# Designing a minibinder against PhoP

The target is the alkaline phosphatase synthesis transcriptional regulatory protein PhoP, from Syntrophus.

Target sequence: MTQTGKLILVVDDDPNLRLLLAINLEKAGFKTLEASNGVKALQLLQDHKQDPVPDLIVTDAVMPLLDGYGLIREVRSEPAFSRIPLILLTGNDGGQPVENAIRPDSYQKKPFIFSDLLAKVENLLARV

Starting minibinder: MRIIYIFNGREFETIKEAYDYIVSYYADYYKEFFGEDIEKLFESEEELINIFVRIGNLRIEVRQ

The two are predicted to dock like this:
């Protein structure tokens, strides 16, 4: 019920979408961190390893350097982050069969109505 | 003393001017990706400005 102040890491190489996602999430009561690719997302996670660690990650599937699936693999392999819920933003077929190491907790197909993404965020955060 | 709002290297002397430009800048993109008008996200022009300053996309300068 009290989801205000939860920290969400937004990972997307599109600076406009990344910014607008962050704005929408902050209007909904969350705090946000932003990263333009998976490598930078991992750097932010390491810098926040002890406190505050993001409560949820929203990542684009296709990004330069380290993509969303690669990011999921790295997050899952690190005990400090392995249980952080991840939502993967996809441009085409969300929900493709993938191995557990790179499977997000939820998929969100682009384009989307923000309330749909918000519902997924709130549902995943409510399971804590 | 006057307050200058700076977005994407463009300068504005009022909140309304900055707001109008920012909304116009994102309008089509926001509609395309979220299916809504960006104006409906904010309760006031000041709210938009405060959010954009907080997240680092808008600067405020005080000039003599």
């Amino acid at each position: 019920m009290t989801q205000t102040g939860k920290l969400i890491l937004v990972v997307d190489d599109d600076p406009n979408l990344r910014l607008l996602l962050a704005i929408n999430l902050e209007k909904a009561g969350f705090k946000t961190l932003e990263a333009s690719n998976g490598v930078k997302a991992l750097q932010l996670l390491q810098d926040h390893k002890q406190d505050p660690v993001p409560d949820l990650i929203v990542t684009d599937a296709v990004m330069p350097l380290l993509d969303g699936y690669g990011l999921i693999r790295e997050v899952r392999s690190e005990p400090a982050f392995s249980r952080i819920p991840l939502i993967l933003l996809t441009g085409n077929d969300g929900g493709q069969p993938v191995e557990n190491a790179i499977r997000p907790d939820s998929y969100q197909k682009k384009p989307f109505i923000f309330s749909d993404l918000l519902a997924k965020v709130e549902n995943l955060l409510a399971r804590v | 003393m006057r307050i200058i709002y700076i977005f994407n290297g463009r300068e504005f002397e009022t909140i309304k001017e900055a707001y109008d430009y920012i909304v116009s800048y994102y309008a089509d993109y926001y509609k395309e990706f979220f299916g809504e008008d960006i104006e409906k996200l904010f309760e006031s022009e000041e709210e938009l400005i405060n959010i954009f300053v907080r997240i680092g996309n808008l600067r405020i300068e005080v000039r003599q």

Every structure and outcome here is a computer prediction, and none comes from an experiment.

## The first helix and the target's L20

Round 1 combined Y30Q, in the binder's first helix, with E47R, in its second. Y30 had rested against the target's L20 and N24 and hydrogen-bonded to N24, while E47 formed a salt bridge with the target's K27. The pair was predicted to be very harmful, and the starting design remained the parent. The model could not place the variant reliably. Losing an aromatic ring and setting a positive charge opposite a lysine are both plausible causes.

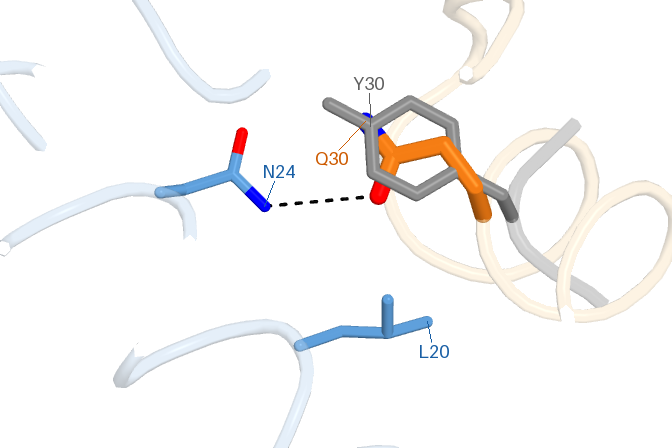
Y30Q beside the target's L20 and N24, with the old side chain in gray, the new one in orange and target residues in blue. The close-ups each come from a single predicted structure, whose polar contacts are dashed; the discussion ignores those that don't recur across predictions.

Round 2 tried Y29F and Y30L. Y29 had touched the target's N16, L17 and L20, with hydrogen bonds to D14 and the backbone of L17. Predicted affinity was much lower, and both mutations were dropped. Again no dependable binding position emerged. Neither new side chain can hydrogen-bond, but the effects of the two cannot be separated here.

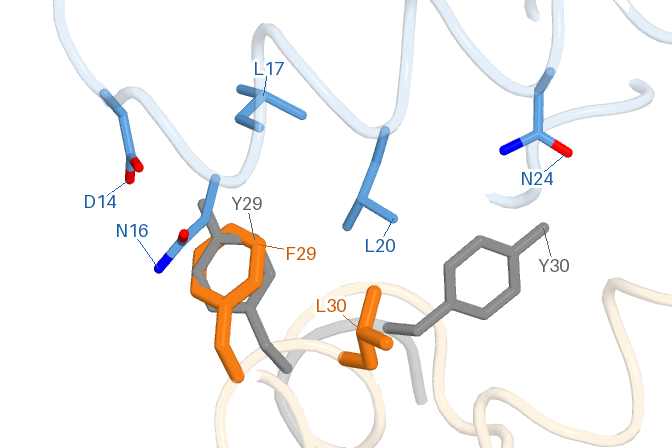
Y29F and Y30L with the target's D14, N16, L17, L20 and N24.

Round 3 paired Y26R with Y30V. The binder's Y26 had lain against the target's L19 and L20, the latter shared with Y30. By the model, this variant was far less likely to bind, so the parent stayed. Its position on the target was uncertain, perhaps because two rings covering the leucines had given way to a charged side chain and a short one.

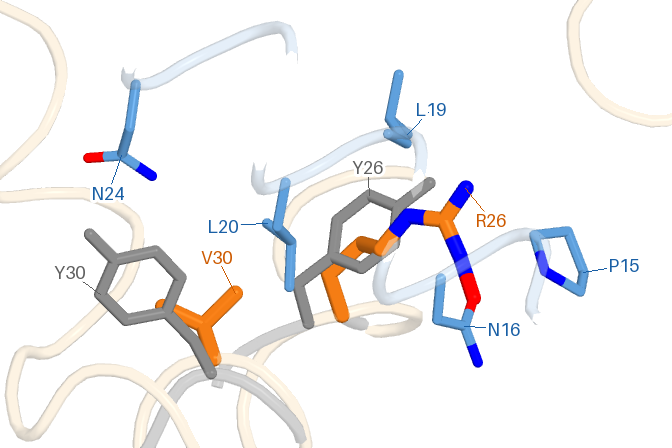
Y26R and Y30V near the target's N16, L19, L20 and N24.

## The second helix and the target's E26

Round 4 made the single mutation I55H, in the second helix, where the isoleucine had touched the target's L19, I23 and E26. It was predicted to be helpful, and the variant became the parent. H55 stayed against L19 and I23 and added hydrogen bonds to the target's E26 and E34. Histidine probably suits this boundary between greasy and acidic surface because it offers both a flat face and polar nitrogens. The gain came although the target's K27 lost its contact with the binder's I51 and its hydrogen bond to the backbone of the binder's L41.

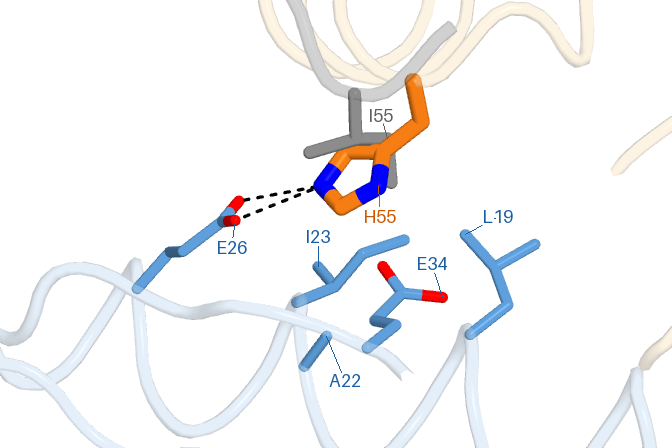
I55H among the target's L19, A22, I23, E26 and E34.

## The hydrophobic patch and its edges

Round 5 tested Y26H. In the new parent, this tyrosine touched the target's N16 and L20. Predicted affinity was lower, and the tyrosine was kept. H26 reached the same residues, so the contacts alone do not explain the decline. A smaller, more polar ring may cover the leucine less well.

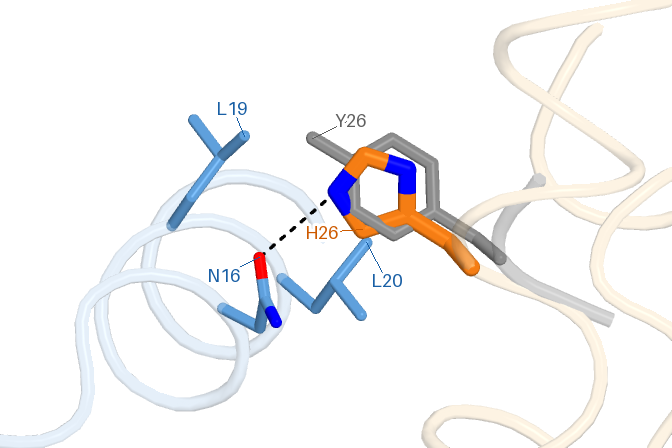
Y26H next to the target's N16, L19 and L20.

Round 6 turned to the loop between the binder's helices with L41M. The leucine had sat against the target's I23, N24 and K27. The model rated the mutation harmful, and it was discarded. M41 still touched I23 and N24, but its side chain left K27, which now hydrogen-bonded to the binder's backbone instead. Leucine's compact, branched shape may fill this spot better than a flexible chain.

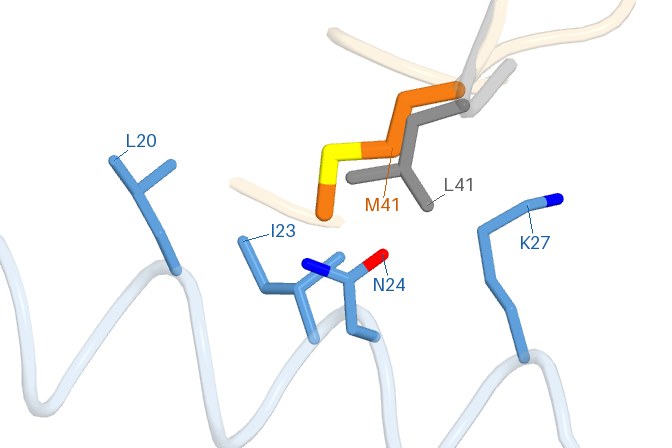
L41M with the target's L20, I23, N24 and K27.

Round 7 changed the second helix with F52N and R54N. F52 had covered the target's L19 and I23, and R54 had a salt bridge to the target's E26. The variant was less likely to bind, by the model, and was set aside. N52 only grazed L19, and N54 found no lasting partner. Elsewhere, the binder's Y25 and F33 picked up the target's N16, while L41 lost N24 and K27 and E47 lost its salt bridge. Removing the hydrophobic ring may have let the binder shift, though either mutation could have contributed.

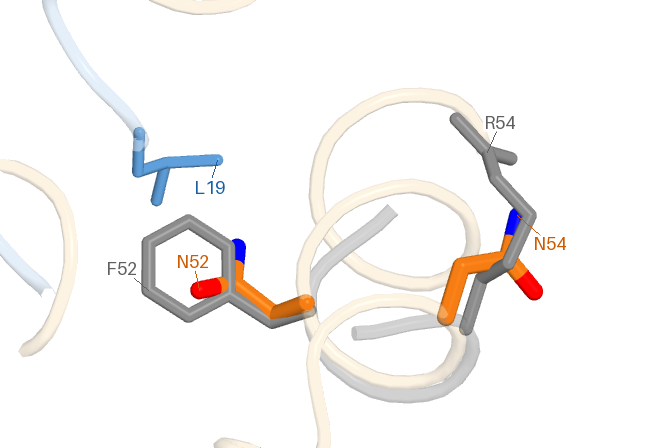
F52N and R54N near the target's L19, with the old binder laid onto the new pose.

Round 8 added a hydroxyl to the first helix with F34Y. The phenylalanine had nestled among the target's L17, L20, L21, F112 and F114. Predicted affinity fell, so F34 stayed. Y34 kept the two phenylalanines but lost the leucines. This oily pocket likely has no good place for a polar group.

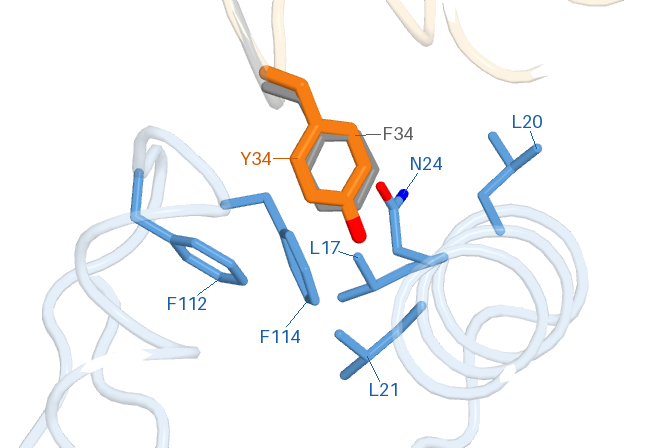
F34Y among the target's L17, L20, L21, N24, F112 and F114.

Round 9 made F33Q next door. F33 had leaned on the target's L17 and P111, and its backbone hydrogen-bonded to the backbone of the target's F112. The mutation was predicted to be helpful and joined H55 in the parent. Q33 kept the backbone bond but gave up the side-chain contacts, so the contacts do not account for the gain. One possibility is that this position lies at the rim, where a polar side chain is comfortable in water.

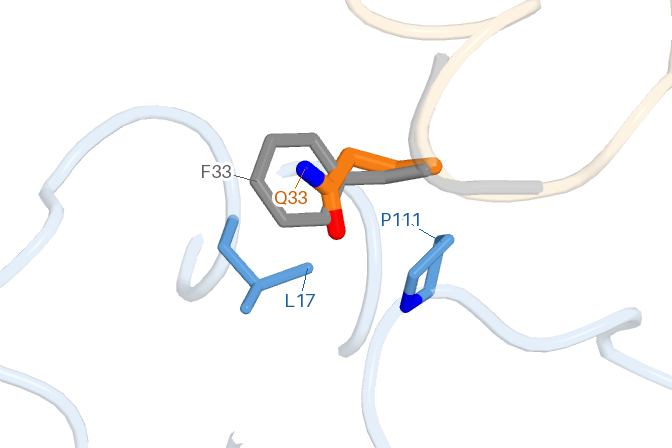
F33Q beside the target's L17 and P111.

Round 10 revisited the loop with L41K, replacing the leucine that touched the target's I23, N24 and K27. Predicted affinity dropped sharply, and the parent was unchanged. K41 made only a backbone hydrogen bond to K27. Both methionine and lysine gained that bond and did worse, which suggests that a snug hydrophobic fit matters more. Lysine may also be repelled by K27.

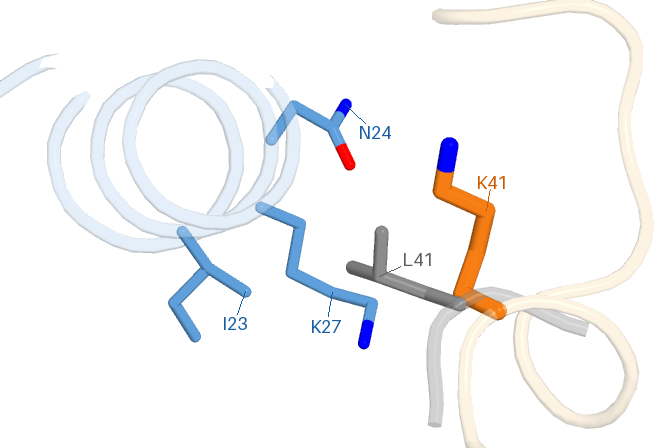
L41K with the target's I23, N24 and K27.

Round 11 combined Y26I with I51V. The binder's Y26 had touched the target's N16 and L20, and I51, in the second helix, had touched I23. The model judged the pair very harmful, and neither was kept. Both smaller residues retained those partners. The binder's F52 lost the target's I23, while F34 gained L21 and L41 gained a backbone hydrogen bond to K27. Trimming two side chains may have loosened the fit, but the contacts explain little of so large a drop.

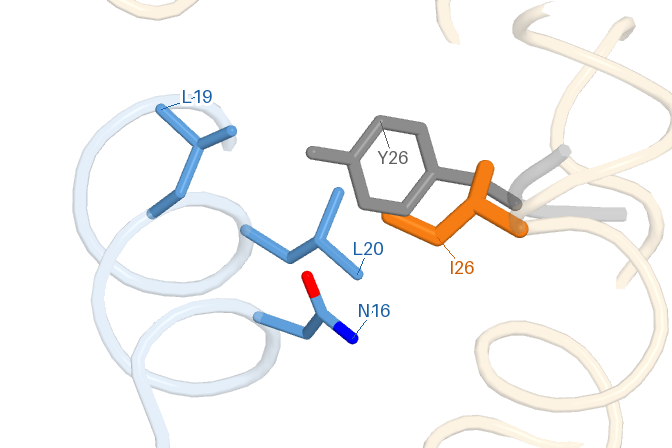
Y26I near the target's N16, L19 and L20.

Round 12 tried F52Y, on the ring that spanned the target's L19 and I23. The variant was less likely to bind, by the model, and was not carried forward. Y52 held on to L19 but lost I23. Asparagine had lost I23 too, so this position seems to need a large, wholly nonpolar side chain.

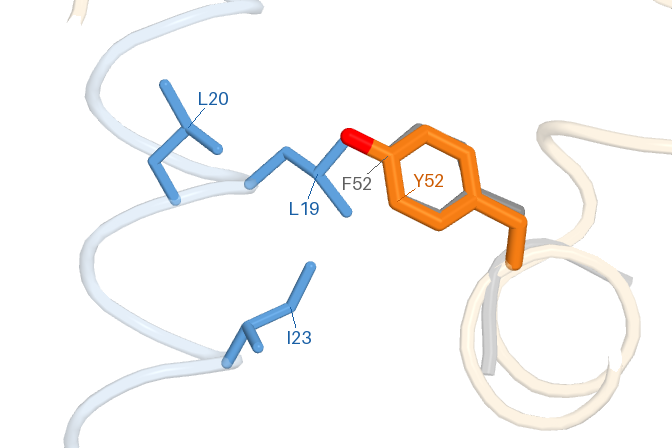
F52Y against the target's L19, L20 and I23.

Round 13 paired Y29H with E47D. Y29 had hydrogen-bonded to the target's D14 and the L17 backbone while touching N16, L17 and L20, and E47 had its salt bridge to K27. Predicted affinity was lower, leaving the parent in place. D47 preserved the salt bridge, but H29 touched only N16. The binder's F34 gained the target's L21, and F42 lost I23. Uncovering L17 and L20 is a plausible cause, though the shorter acid may share the blame.

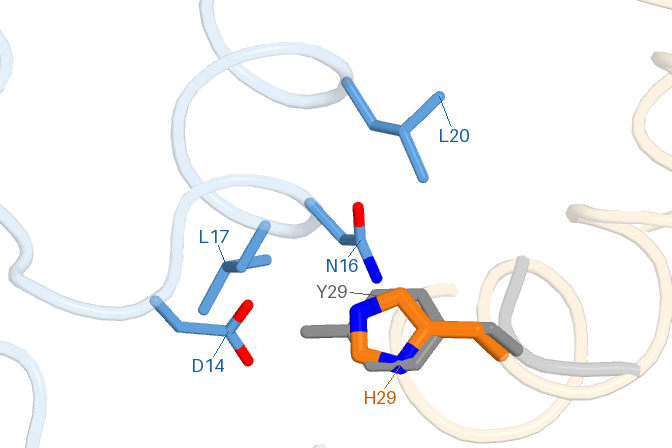
Y29H with the target's D14, N16, L17 and L20.

Round 14 tested Y26R alone, removing the ring that lay on the target's N16 and L20. It was predicted to be very harmful and was rejected. The model found no trustworthy arrangement of the complex. Arginine by itself could therefore have accounted for round 3, although the parent differed. Together with the histidine and isoleucine variants, this suggests that position 26 prefers a large, uncharged ring.

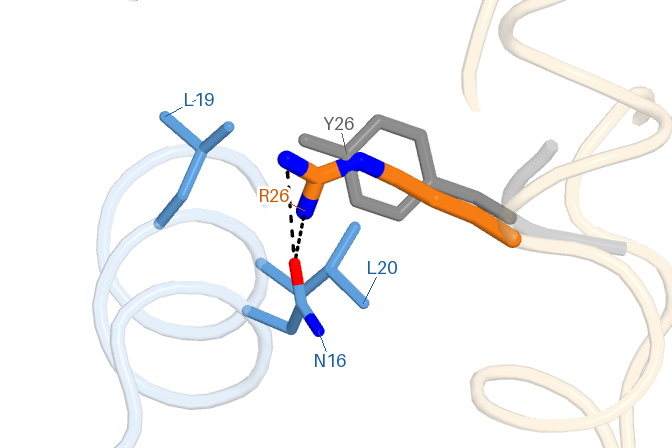
Y26R near the target's N16, L19 and L20.

## Polar contacts with D14, E26 and K27

Round 15 combined Y29F with R54A. Y29 had hydrogen-bonded to the target's D14 and the L17 backbone, and R54 had formed a salt bridge with the target's E26. Predicted affinity was higher, and both mutations entered the parent. F29 rested against D14, N16, L17 and L20, while A54 had no stable contact. Polar bonds were lost, so the contacts give no clear reason for the gain, and neither mutation can take sole credit. Those bonds may barely have repaid the cost of shedding water. Since Y29F was acceptable here, Y30L becomes the likelier culprit in round 2.

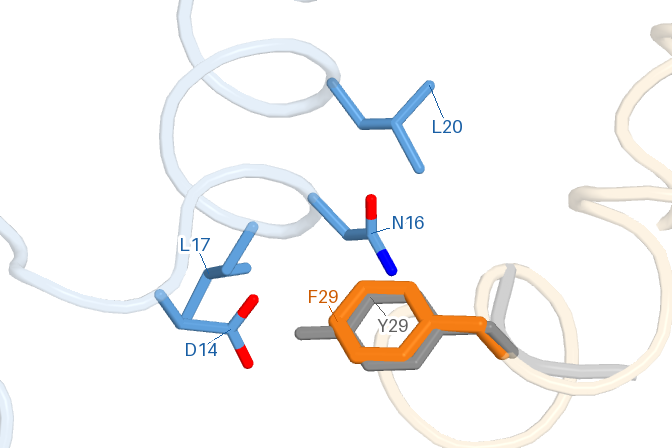
Y29F among the target's D14, N16, L17 and L20.

Round 16 brought together E32N, in the first helix, and E47R. E32 had only brushed the target's P111, whereas E47 lay against K27 and formed a salt bridge with it. The pair was predicted to be harmful and was dropped. N32 remained just as marginal, and R47 had no consistent contact. Replacing an attractive charge pair with two positive charges is the more likely cause, though E47R was never tested alone.

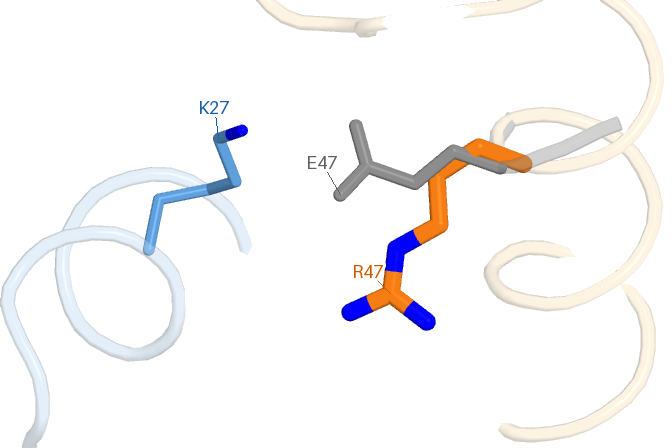
E47R opposite the target's K27.

Round 17 tried F29Y with H55M. F29 had touched the target's D14, N16, L17 and L20, while H55 lay on L19 and I23 and hydrogen-bonded to the target's E26 and E34. By the model, the variant was much less likely to bind, and the parent stood. Y29 recovered its earlier hydrogen bonds. M55 kept L19 and I23 but bonded to neither glutamate. Because earlier parents had tolerated Y29, suspicion falls mainly on the methionine, without the pair proving it.

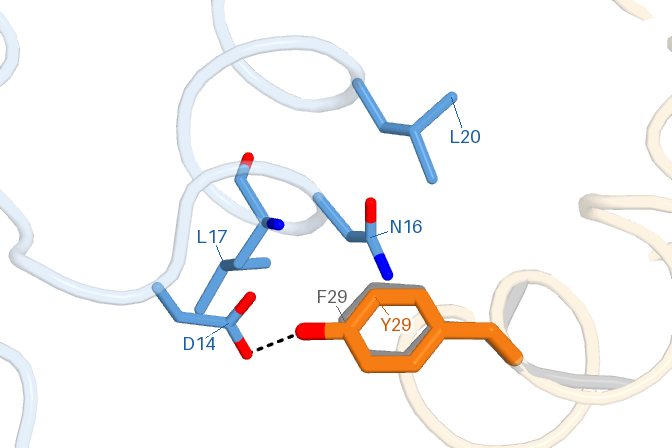
F29Y with the target's D14, N16, L17 and L20.

## The F114 pocket and the acidic edge

Round 18 made F34H, replacing the ring that sat among the target's L17, L20, F112 and F114. Predicted affinity was far lower, and F34 was retained. The model could not settle on a reliable complex. As with tyrosine, polar atoms seem unwelcome in this pocket, and histidine also offers less surface to fill it.

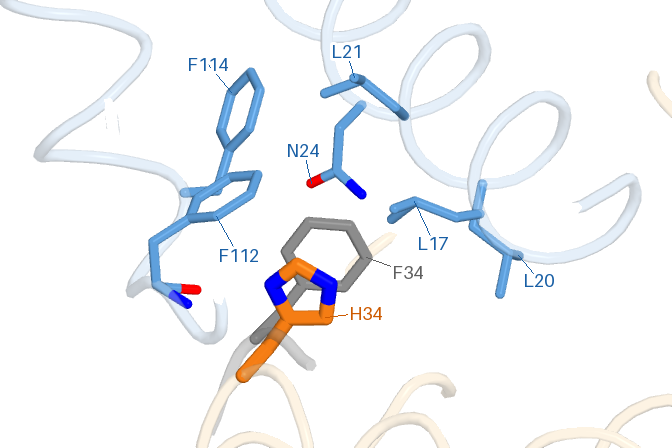
F34H with the target's L17, L20, L21, N24, F112 and F114, the variant laid onto the earlier design's pose.

Round 19 tested H55Q, on the histidine that touched the target's L19 and I23 and bonded to its E26 and E34. The mutation was predicted to be very harmful and was not kept. Q55 retained L19 and the hydrogen bond to E26, but lost I23 and E34. Isoleucine and methionine had supplied only nonpolar contact, and glutamine supplied part of each kind. Histidine probably did best because it served both surfaces fully.

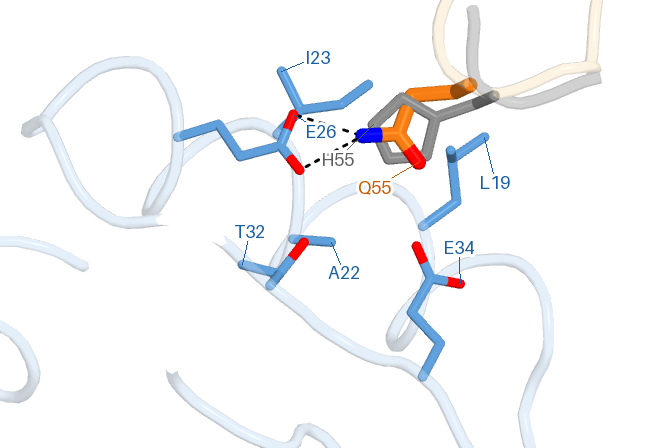
H55Q among the target's L19, A22, I23, E26, T32 and E34.

## What this target wants from a binder

The best design came from round 15 and carried Y29F, F33Q, R54A and I55H. Its predicted affinity was much higher than that of the starting design, and the model was confident of its interface, in which Q33 also touched the target's L17.

Final minibinder: MRIIYIFNGREFETIKEAYDYIVSYYADFYKEQFGEDIEKLFESEEELINIFVAHGNLRIEVRQ

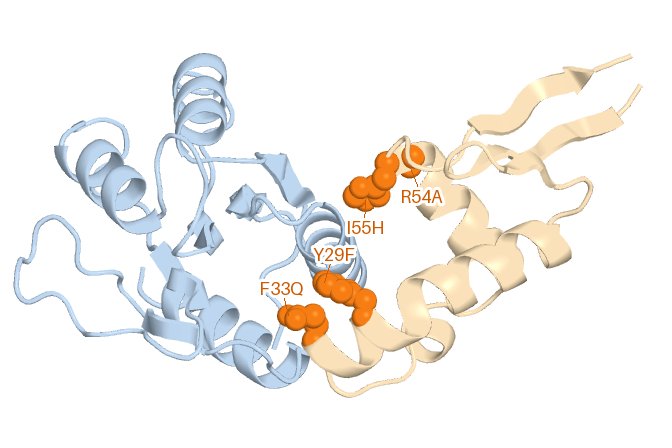
The final complex, with the target in pale blue, the binder in pale orange and side chains that differ from the start as orange spheres.

The predictions favor broad hydrophobic coverage of the target's L17, L19, L20 and I23. On the binder's first helix, that means large rings: Y26 and F29 over L20, and F34 reaching into the pocket by F112 and F114. Y30, which covers L20 and bonds to N24, also looks worth keeping, although it was only changed alongside other residues. The loop's L41 and the second helix's F52 favor fully nonpolar side chains against the target's I23, supported by F42 and I51.

At the edges, the predictions favor histidine at binder position 55, spanning hydrophobic surface and the target's E26 and E34, and probably an acid at 47, facing K27. Position 33 did better with glutamine than with phenylalanine, and the hydroxyl at 29 and the salt bridge from 54 could be given up together.

The changes to avoid, by the model, are positive charges at binder positions 26, 41 and probably 47, added hydroxyls at 34 and 52, and smaller or more polar replacements for the central rings. An extra hydrogen bond is unlikely to help if it costs a close hydrophobic fit.